# Teaching a Two-Helix Minibinder to Grip a DUF6894 Domain

The target is a DUF6894 domain-containing protein from Microvirga. Its sequence, possibly one domain of a longer protein, is: MPRFYIDLRSHFGTTEDPEGVELPDIATAKAEALKIAASLSGNWAHLPPQYSADIRIEIMSEDLRPLLMIPYFEIASSSLESNLLDQQM

The binder is a 65-residue minibinder with two helices; Asn33 and Pro34 fall between them. The starting design is: SELEREARRLELRIYRAVAEESLEYYGELVAENPDDKRIQRTARGMMRNLRRALREIAREEAELA

Modelled complex:
Amino acid sequence: MPRFYIDLRSHFGTTEDPEGVELPDIATAKAEALKIAASLSGNWAHLPPQYSADIRIEIMSEDLRPLLMIPYFEIASSSLESNLLDQQM
Amino acid sequence: SELEREARRLELRIYRAVAEESLEYYGELVAENPDDKRIQRTARGMMRNLRRALREIAREEAELA
């Protein structure tokens, strides 16, 4: 089972994932990263844009090679889309 | 110039306000999610970074005083 490291980068610095998580593939790792971001994002929309626009997630391989970077606009869009789908169901 | 220093003082005031508000938010998130290890780790990491930023803001404010 591959291990992925999900780091959060922001204007104030990087929060590194010291343990990582074993997930079957990168698509699952992306979904996990977006879930974590949604949990943390409650005050991001209230920040001045220069502070929120720098927020991003970087998913790293076990060898600490960057695999995927998820920028703030994708995090924000994904959260809104998920919320709308939940309301429809 | 004095205009540039005053602009920087204003910028630091905003930066401090953002950092303090964010620190309170993540502190509450940690308290409200005691069993979620991912939230605990990531929010505490954010708080660590915010505390460091607040120390650097205070240092620069003193230099500009």
């Amino acid at each position: 089972m591959p291990r992925f490291y999900i780091d959060l980068r922001s204007h104030f610095g990087t929060t590194e994932d010291p343990e990582g998580v074993e997930l079957p593939d990168i698509a699952t790792a992306k979904a996990e990263a977006l879930k974590i971001a949604a949990s943390l994002s409650g005050n991001w929309a209230h920040l001045p844009p220069q502070y929120s626009a720098d927020i991003r997630i970087e998913i790293m391989s076990e060898d600490l090679r960057p695999l995927l970077m998820i920028p703030y606009f994708e995090i924000a869009s994904s959260s809104l889309e998920s919320n709308l789908l939940d309301q429809q169901m | 110039s004095e205009l540039e220093r005053e602009a920087r003082r204003l910028e630091l005031r905003i930066y401090r306000a953002v950092a303090e508000e964010s620190l309170e938010y993540y502190g509450e998130l940690v308290a409200e999610n005691p069993d979620d290890k991912r939230i605990q780790r990531t929010a505490r990491g954010m708080m660590r970074n915010l505390r460091r930023a607040l120390r650097e803001i205070a240092r620069e404010e003193a230099e500009l005083a």

How does it sit on the target? The model gives no dependable answer: it cannot place the starting design with confidence, so we cannot yet say which residues touch what. Everything here, structures and outcomes alike, is the output of a structure prediction model; nobody has measured binding.

Each trial mutates the incumbent, meaning the best design so far. A variant becomes the new incumbent only if it ranks better.

## Trial 1: Ile14Ala

Ile14 sits on helix 1. With no trustworthy pose, its partners on the target are unknown. The mutation trims a mid-sized hydrophobic side chain to a single methyl group.

Does the binder bind the target better with Ile14Ala, as predicted?

Result: No, about the same is predicted. The starting design remains the incumbent. Ala14 makes no lasting contact with the target, and the contacts offer no firm explanation beyond that.

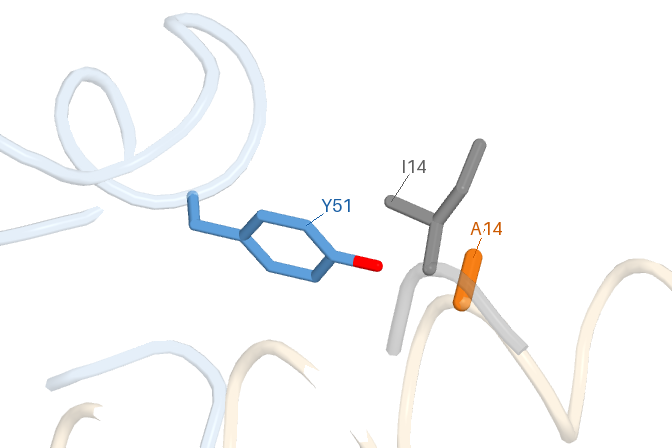
Close-up of Ile14Ala, with the old side chain in gray, the new one in orange and target residue Tyr51 in blue. These views use one predicted model apiece and draw its polar contacts as dashes; a bond that most other predictions lack is treated as absent in the text.

## Trial 2: Gly45Glu

Gly45 lies on helix 2, and its surroundings are equally uncertain. The mutation puts a long, negatively charged side chain where there was none.

Does the Gly45Glu variant hold on to the target more tightly in the prediction?

Result: Seemingly not; its predicted grip loosens. The starting design stays. The variant has no reliable pose either, so there are no contacts to explain the drop.

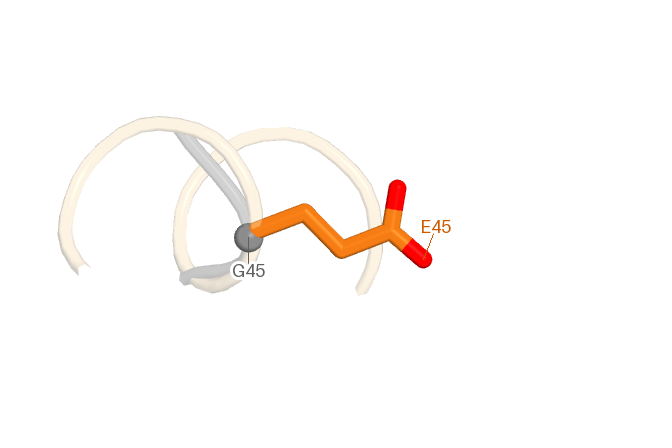
Close-up of Gly45Glu, with the old binder laid onto the new pose and no target residue near enough to draw.

## Trial 3: Tyr15Asp

Tyr15 is next to Ile14 on helix 1, and its contacts are also unknown. The mutation swaps a large aromatic ring for a short, negatively charged side chain.

Does Tyr15Asp hurt or help the binder's predicted binding?

Result: It helps, by a large predicted margin, and the variant becomes the incumbent. The model now places the binder confidently. Asp15 hydrogen-bonds with the target's Tyr51 and rests against it. A likely reason is that a compact, polar side chain suits a spot beside a tyrosine hydroxyl better than a second bulky ring does.

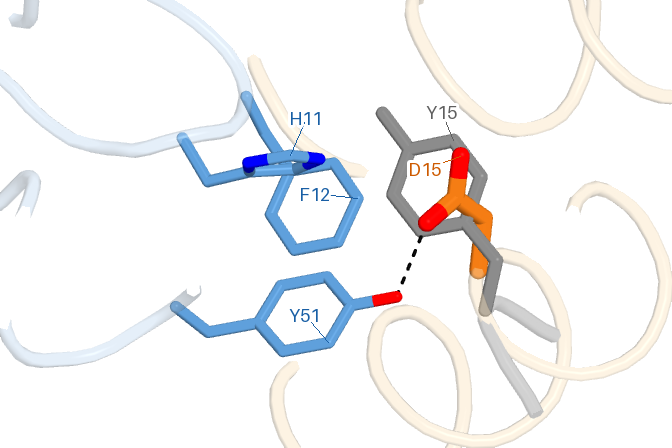
Close-up of Tyr15Asp beside target residues His11, Phe12 and Tyr51.

## Trial 4: Asn49Ile

With a pose in hand, old contacts can be read. Asn49, on helix 2, lies against the target's Gly13 and hydrogen-bonds to the backbone of Thr14 and to Thr15. Ile is similar in size but cannot make those side-chain hydrogen bonds.

Does the binder bind the target better with Asn49Ile, by prediction?

Result: No, about the same is predicted, so the Asp15 design stays. Ile49 packs against Phe12, Gly13, Thr14 and Thr15. Elsewhere, the binder's Val18 gains Leu47 while its Arg41 loses Pro18. Wider hydrophobic contact may offset the missing hydrogen bonds.

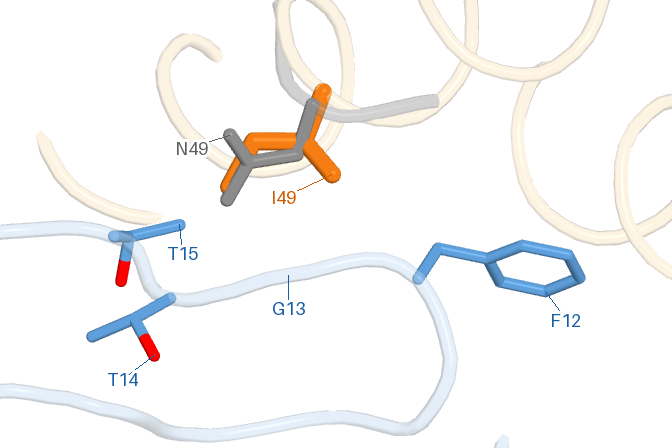
Close-up of Asn49Ile with target residues Phe12, Gly13, Thr14 and Thr15.

## Trial 5: Ser22Gly/Leu29Gln/Arg38Ile

Three mutations arrive together. On helix 1, Ser22 hydrogen-bonds with the target's Asn43, and Leu29 lightly grazes Ser39 and Leu40. On helix 2, Arg38 lies along Ile36.

Does the Ser22Gly/Leu29Gln/Arg38Ile variant hold on to the target more tightly in the model?

Result: Seemingly not; its predicted grip loosens, and the incumbent is unchanged. Gly22 makes only slight contact with Asn43, Gln29 packs against Leu40, and Ile38 still covers Ile36. Val18 trades Pro48 for Leu47, and Asn49 loses its hydrogen bond to Thr15. Glycine has no side chain with which to replace serine's hydrogen bond, which may contribute, but this trial cannot separate the three mutations.

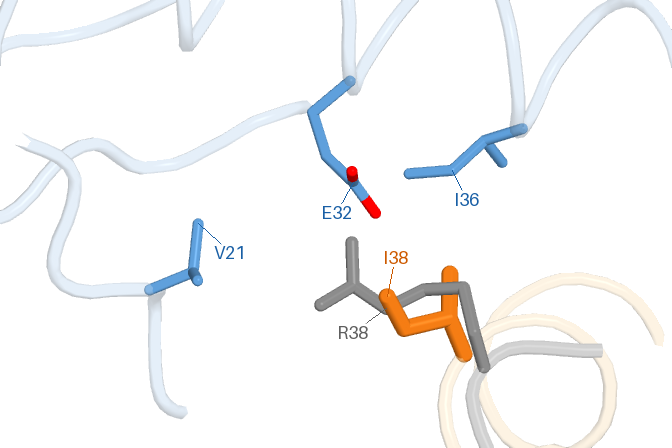
Close-up of Arg38Ile, one of the three mutations, near target residues Val21, Glu32 and Ile36.

## Trial 6: Ser22Thr

Here position 22 changes alone. Ser22 again starts with its hydrogen bond to the target's Asn43. Thr keeps the hydroxyl and adds a methyl group.

Does Ser22Thr hurt or help the binder's predicted binding?

Result: It hurts, according to the prediction, and the incumbent stays. Thr22 only grazes Asn43 and Leu47, without the hydrogen bond. Tyr26 gains a hydrogen bond to the backbone of Leu40 and Met46 gains contact with Thr15, while Ile39 leaves Ser39. The extra bulk may keep the hydroxyl from its old partner.

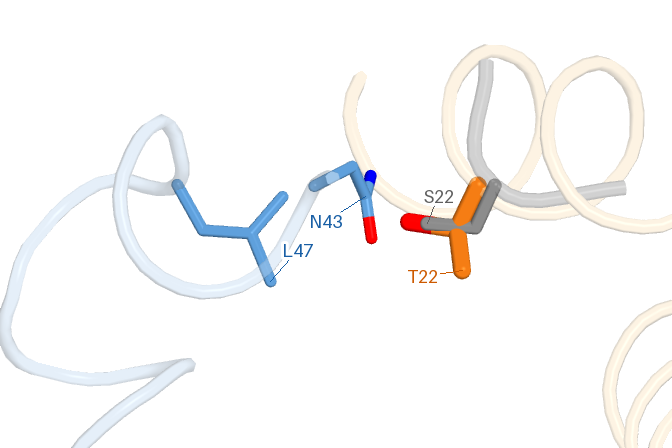
Close-up of Ser22Thr with target residues Asn43 and Leu47.

## Trial 7: Tyr26Leu

Tyr26, on helix 1, packs against the target's Leu40 and Asn43 and hydrogen-bonds with Asn43 and Trp44. Leu is hydrophobic too, but has neither ring nor hydroxyl.

Does the binder bind the target better with Tyr26Leu, on the model's evidence?

Result: No, about the same is predicted, and the incumbent holds its place. Leu26 keeps just a light touch on Leu40. Meanwhile Asp15 gains a hydrogen bond to His11, Met46 reaches Thr15, and Val18 exchanges Pro48 for Leu47. These gains may compensate for what the tyrosine gave.

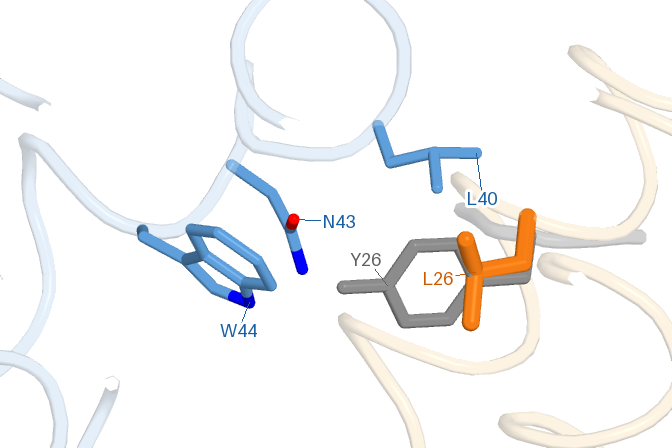
Close-up of Tyr26Leu with target residues Leu40, Asn43 and Trp44.

## Trial 8: Ala53Gln

Ala53, on helix 2, sits against the target's Phe12. Gln is much longer and polar.

Does the Ala53Gln variant hold on to the target more tightly in the prediction?

Result: Seemingly not; its predicted grip loosens dramatically, and the incumbent stays. The confident pose is gone, so no new contacts can be read. A long side chain probably finds too little room beside Phe12's ring.

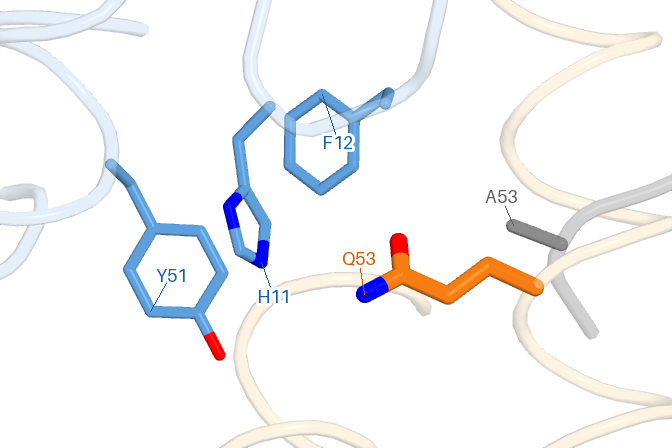
Close-up of Ala53Gln around target residues His11, Phe12 and Tyr51.

## Trial 9: Ala19Leu

Ala19 touches Phe12 as well, this time from helix 1. Leu is larger but, unlike Gln, fully hydrophobic.

Does Ala19Leu hurt or help the binder's predicted binding?

Result: It hurts, with a large predicted loss, so the incumbent is kept. Once more the model cannot settle on a pose. Since Leu is hydrophobic, polarity cannot be the trouble here; added size is the likelier cause.

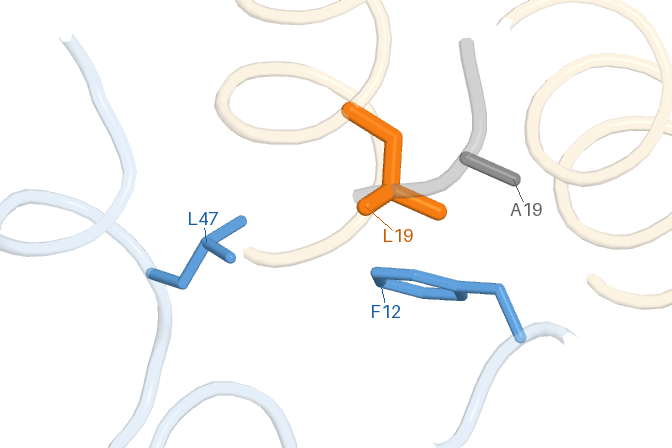
Close-up of Ala19Leu with target residues Phe12 and Leu47.

## Trial 10: Tyr25Thr

Tyr25, on helix 1, hydrogen-bonds to the backbone of the target's Gly42 and packs against Gly42 and Asn43. Thr is far smaller, though it retains a hydroxyl.

Does the binder bind the target better with Tyr25Thr, as modelled?

Result: No, about the same is predicted, and the incumbent continues. Thr25 hydrogen-bonds with Asn43, while neighboring Tyr26 loses its packing on Leu40. The new polar contact may partly stand in for the aromatic ones.

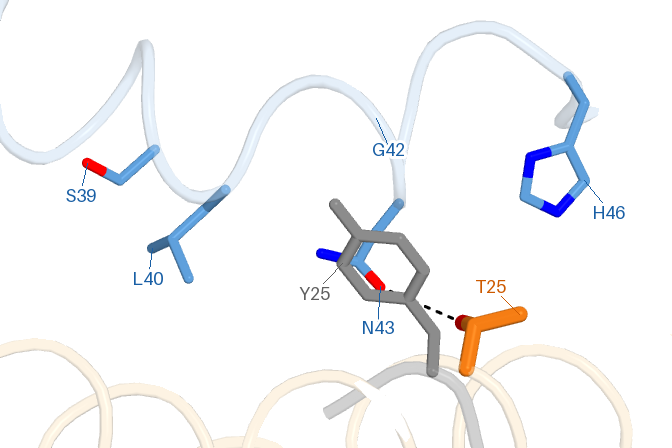
Close-up of Tyr25Thr with target residues Ser39, Leu40, Gly42, Asn43 and His46.

## Trial 11: Ile14Leu

Position 14 returns, now in a confidently placed binder, where Ile14 packs against the target's Tyr51. Leu has the same size and hydrophobicity but branches differently.

Does the Ile14Leu variant hold on to the target more tightly in the model?

Result: Seemingly yes, it is predicted to, and it becomes the incumbent. Leu14 packs against Tyr51 just as Ile14 did. The listed contacts therefore do not explain the gain; a better fit from the different shape is only a possibility.

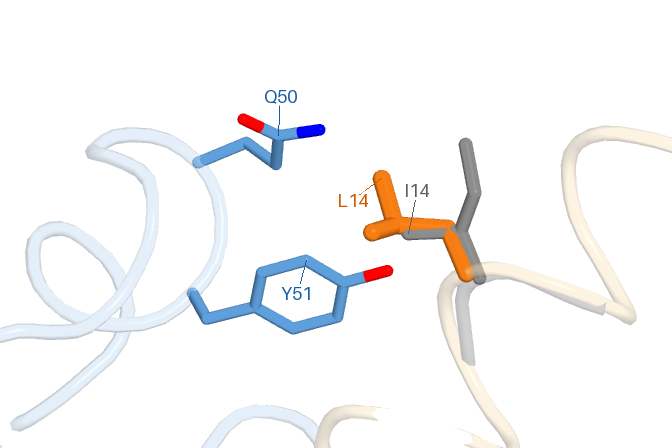
Close-up of Ile14Leu with target residues Gln50 and Tyr51.

## Trial 12: Leu10Ala

Leu10, near the start of helix 1, has no lasting contact with the target. The mutation removes most of its hydrophobic side chain.

Does Leu10Ala hurt or help the binder's predicted binding?

Result: It helps, the model predicts, and the variant is the new incumbent. Ala10 does not touch the target either. The one recorded change is that Asp15 now also packs against Phe12. How a mutation at position 10 would bring that about is not clear from the contacts.

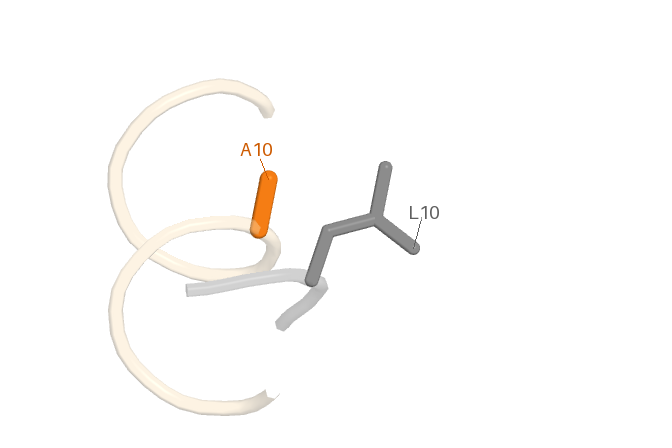
Close-up of Leu10Ala, with no target residue near enough to draw.

## Trial 13: Asn49Gln

Asn49 still lies against the target's Gly13 and hydrogen-bonds to Thr14's backbone and to Thr15. Gln carries the same amide group on a longer side chain.

Does the binder bind the target better with Asn49Gln, by prediction?

Result: No, worse is predicted, and the incumbent stands. Yet Gln49 has plenty of contacts: hydrogen bonds to Ser10, Thr15 and the backbone of Gly13, and packing on Phe12, Gly13 and Thr14. Ser22 and Tyr26 gain Asn43, and Arg38 gains Lys35, while Tyr25 loses its contacts with Leu40 and its hydrogen bond to Gly42's backbone. Contact number clearly does not explain the result; the cost of pinning down a longer, more flexible side chain may play a part.

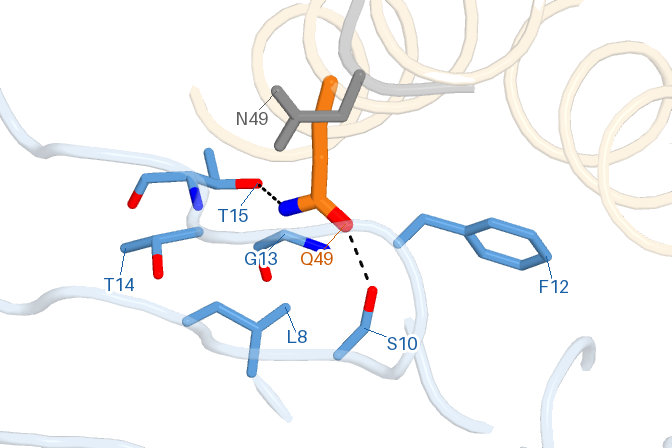
Close-up of Asn49Gln with target residues Leu8, Ser10, Phe12, Gly13, Thr14 and Thr15.

## Trial 14: Thr42Ile

Thr42, on helix 2, packs against the target's Leu40. Ile replaces its hydroxyl with more hydrophobic surface.

Does the Thr42Ile variant hold on to the target more tightly in the prediction?

Result: Seemingly not; its predicted grip stays similar, and the incumbent is retained. Ile42 still packs against Leu40. Arg41 gains a salt bridge with Asp17, while Asn49 loses its hydrogen bond to Thr15. That exchange may roughly balance.

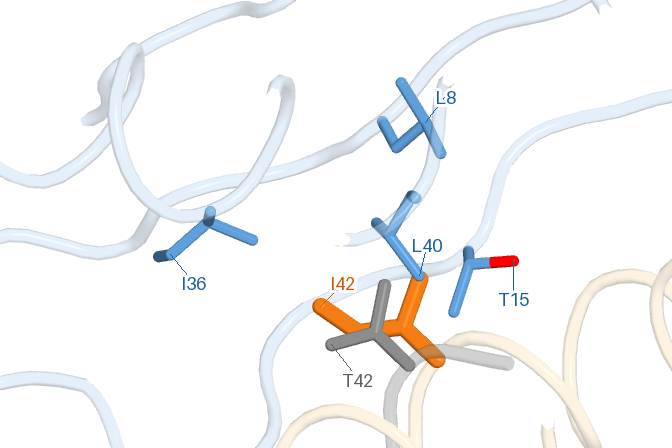
Close-up of Thr42Ile with target residues Leu8, Thr15, Ile36 and Leu40.

## Trial 15: Arg38His

Arg38 lies along the target's Ile36. His is shorter and aromatic, and often uncharged at neutral pH.

Does Arg38His hurt or help the binder's predicted binding?

Result: Neither; the predicted change is negligible, and the incumbent carries on. His38 keeps Ile36 and hydrogen-bonds with Glu32, while Thr42 reaches Leu8. On the other side, Asp15 loses Phe12, Arg41 loses its salt bridge with Glu19, and Asn49 loses its hydrogen bond to Thr15. Local gains may be cancelled by these losses.

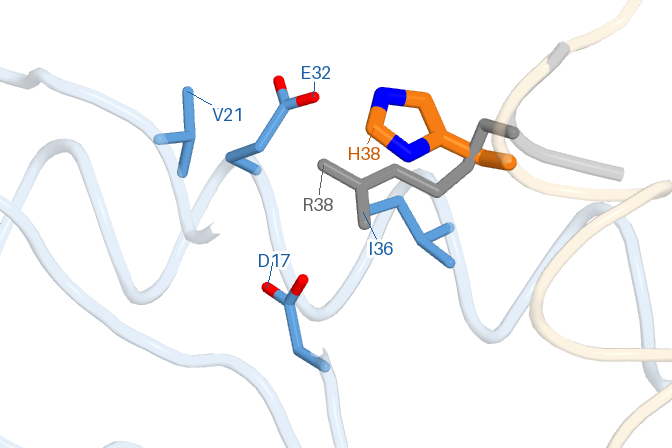
Close-up of Arg38His with target residues Asp17, Val21, Glu32 and Ile36.

## Trial 16: Lys37Arg/Arg38His/Thr42Ile

The two preceding mutations now join a third. Lys37 has no lasting target contact, Arg38 covers Ile36, and Thr42 packs on Leu40.

Does the binder bind the target better with Lys37Arg/Arg38His/Thr42Ile, as predicted?

Result: Yes, better is predicted, and this variant becomes the incumbent. Arg37 forms a salt bridge with Glu19 and hydrogen-bonds to Gly20's backbone. His38 stays on Ile36, and Ile42 packs against Leu8, Thr15 and Leu40. Arg41 switches its salt bridge from Glu19 to Asp17, while Asp15 loses Phe12 and Asn49 loses Thr15. Spreading two positive charges over two acidic residues may help, but Lys37Arg was never tried alone, so the credit belongs to the combination.

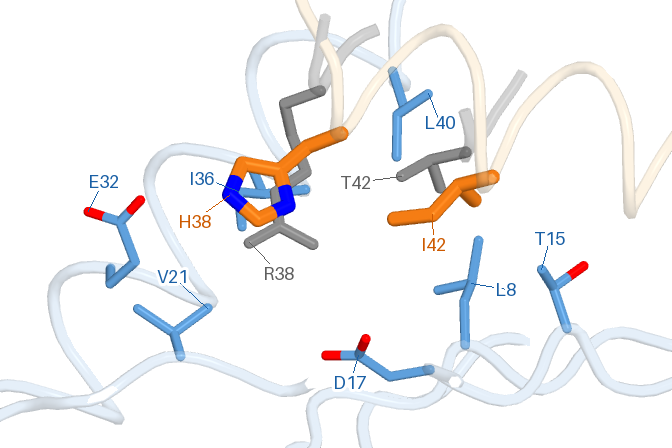
Close-up of Arg38His and Thr42Ile from the triple variant, with target residues Leu8, Thr15, Asp17, Val21, Glu32, Ile36 and Leu40.

## The best design

The last variant is the overall best, predicted to bind far better than the starting design, with a confident interface. Its sequence is: SELEREARRAELRLDRAVAEESLEYYGELVAENPDDRHIQRIARGMMRNLRRALREIAREEAELA

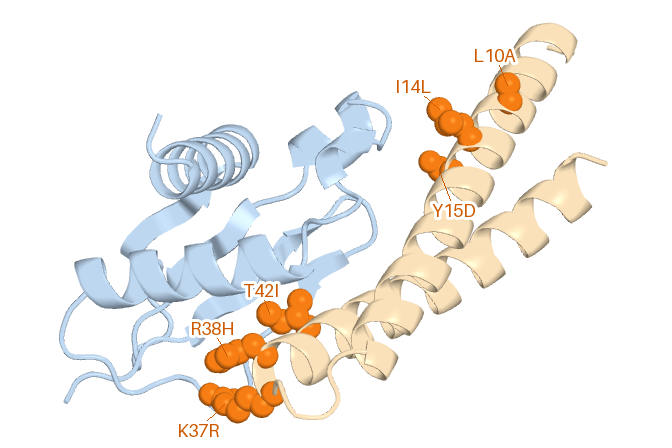
The whole final complex, with the target in pale blue, the binder in pale orange and the side chains that differ from the start as orange spheres.

## What this target wants from a binder

The predictions favor a close-fitting center around Phe12. Positions 19 and 53 both touch it and should stay alanine: a larger side chain at either, hydrophobic or polar, costs the confident pose. Val18 and Leu50 also pack there, though neither was varied.

Beside Tyr51, the predictions favor a short acidic residue at 15, the clearest single gain, and leucine over isoleucine at 14. At 10, away from the target, alanine is preferred to leucine.

Along helix 2, the acidic Asp17 and Glu19 suit arginines at 41 and 37, although 41 was never varied and 37 changed only in company. Position 42 can carry a hydrophobic isoleucine toward Leu8, Thr15 and Leu40; its benefit appeared only in combination. Position 38 accepts histidine over Ile36. At 49, asparagine or isoleucine serves about equally, while the longer glutamine is disfavored.

On helix 1, serine is the safest choice at 22, since threonine alone is predicted to be worse, although the final interface lists no contact for it. Tyrosines 25 and 26 make many contacts, yet each tolerates a smaller replacement. Glutamate at 45 is best avoided, with the caution that it was tried only before the binder had a reliable pose.

The broader lesson is to match size first, then charge, and not to trust contact counts alone.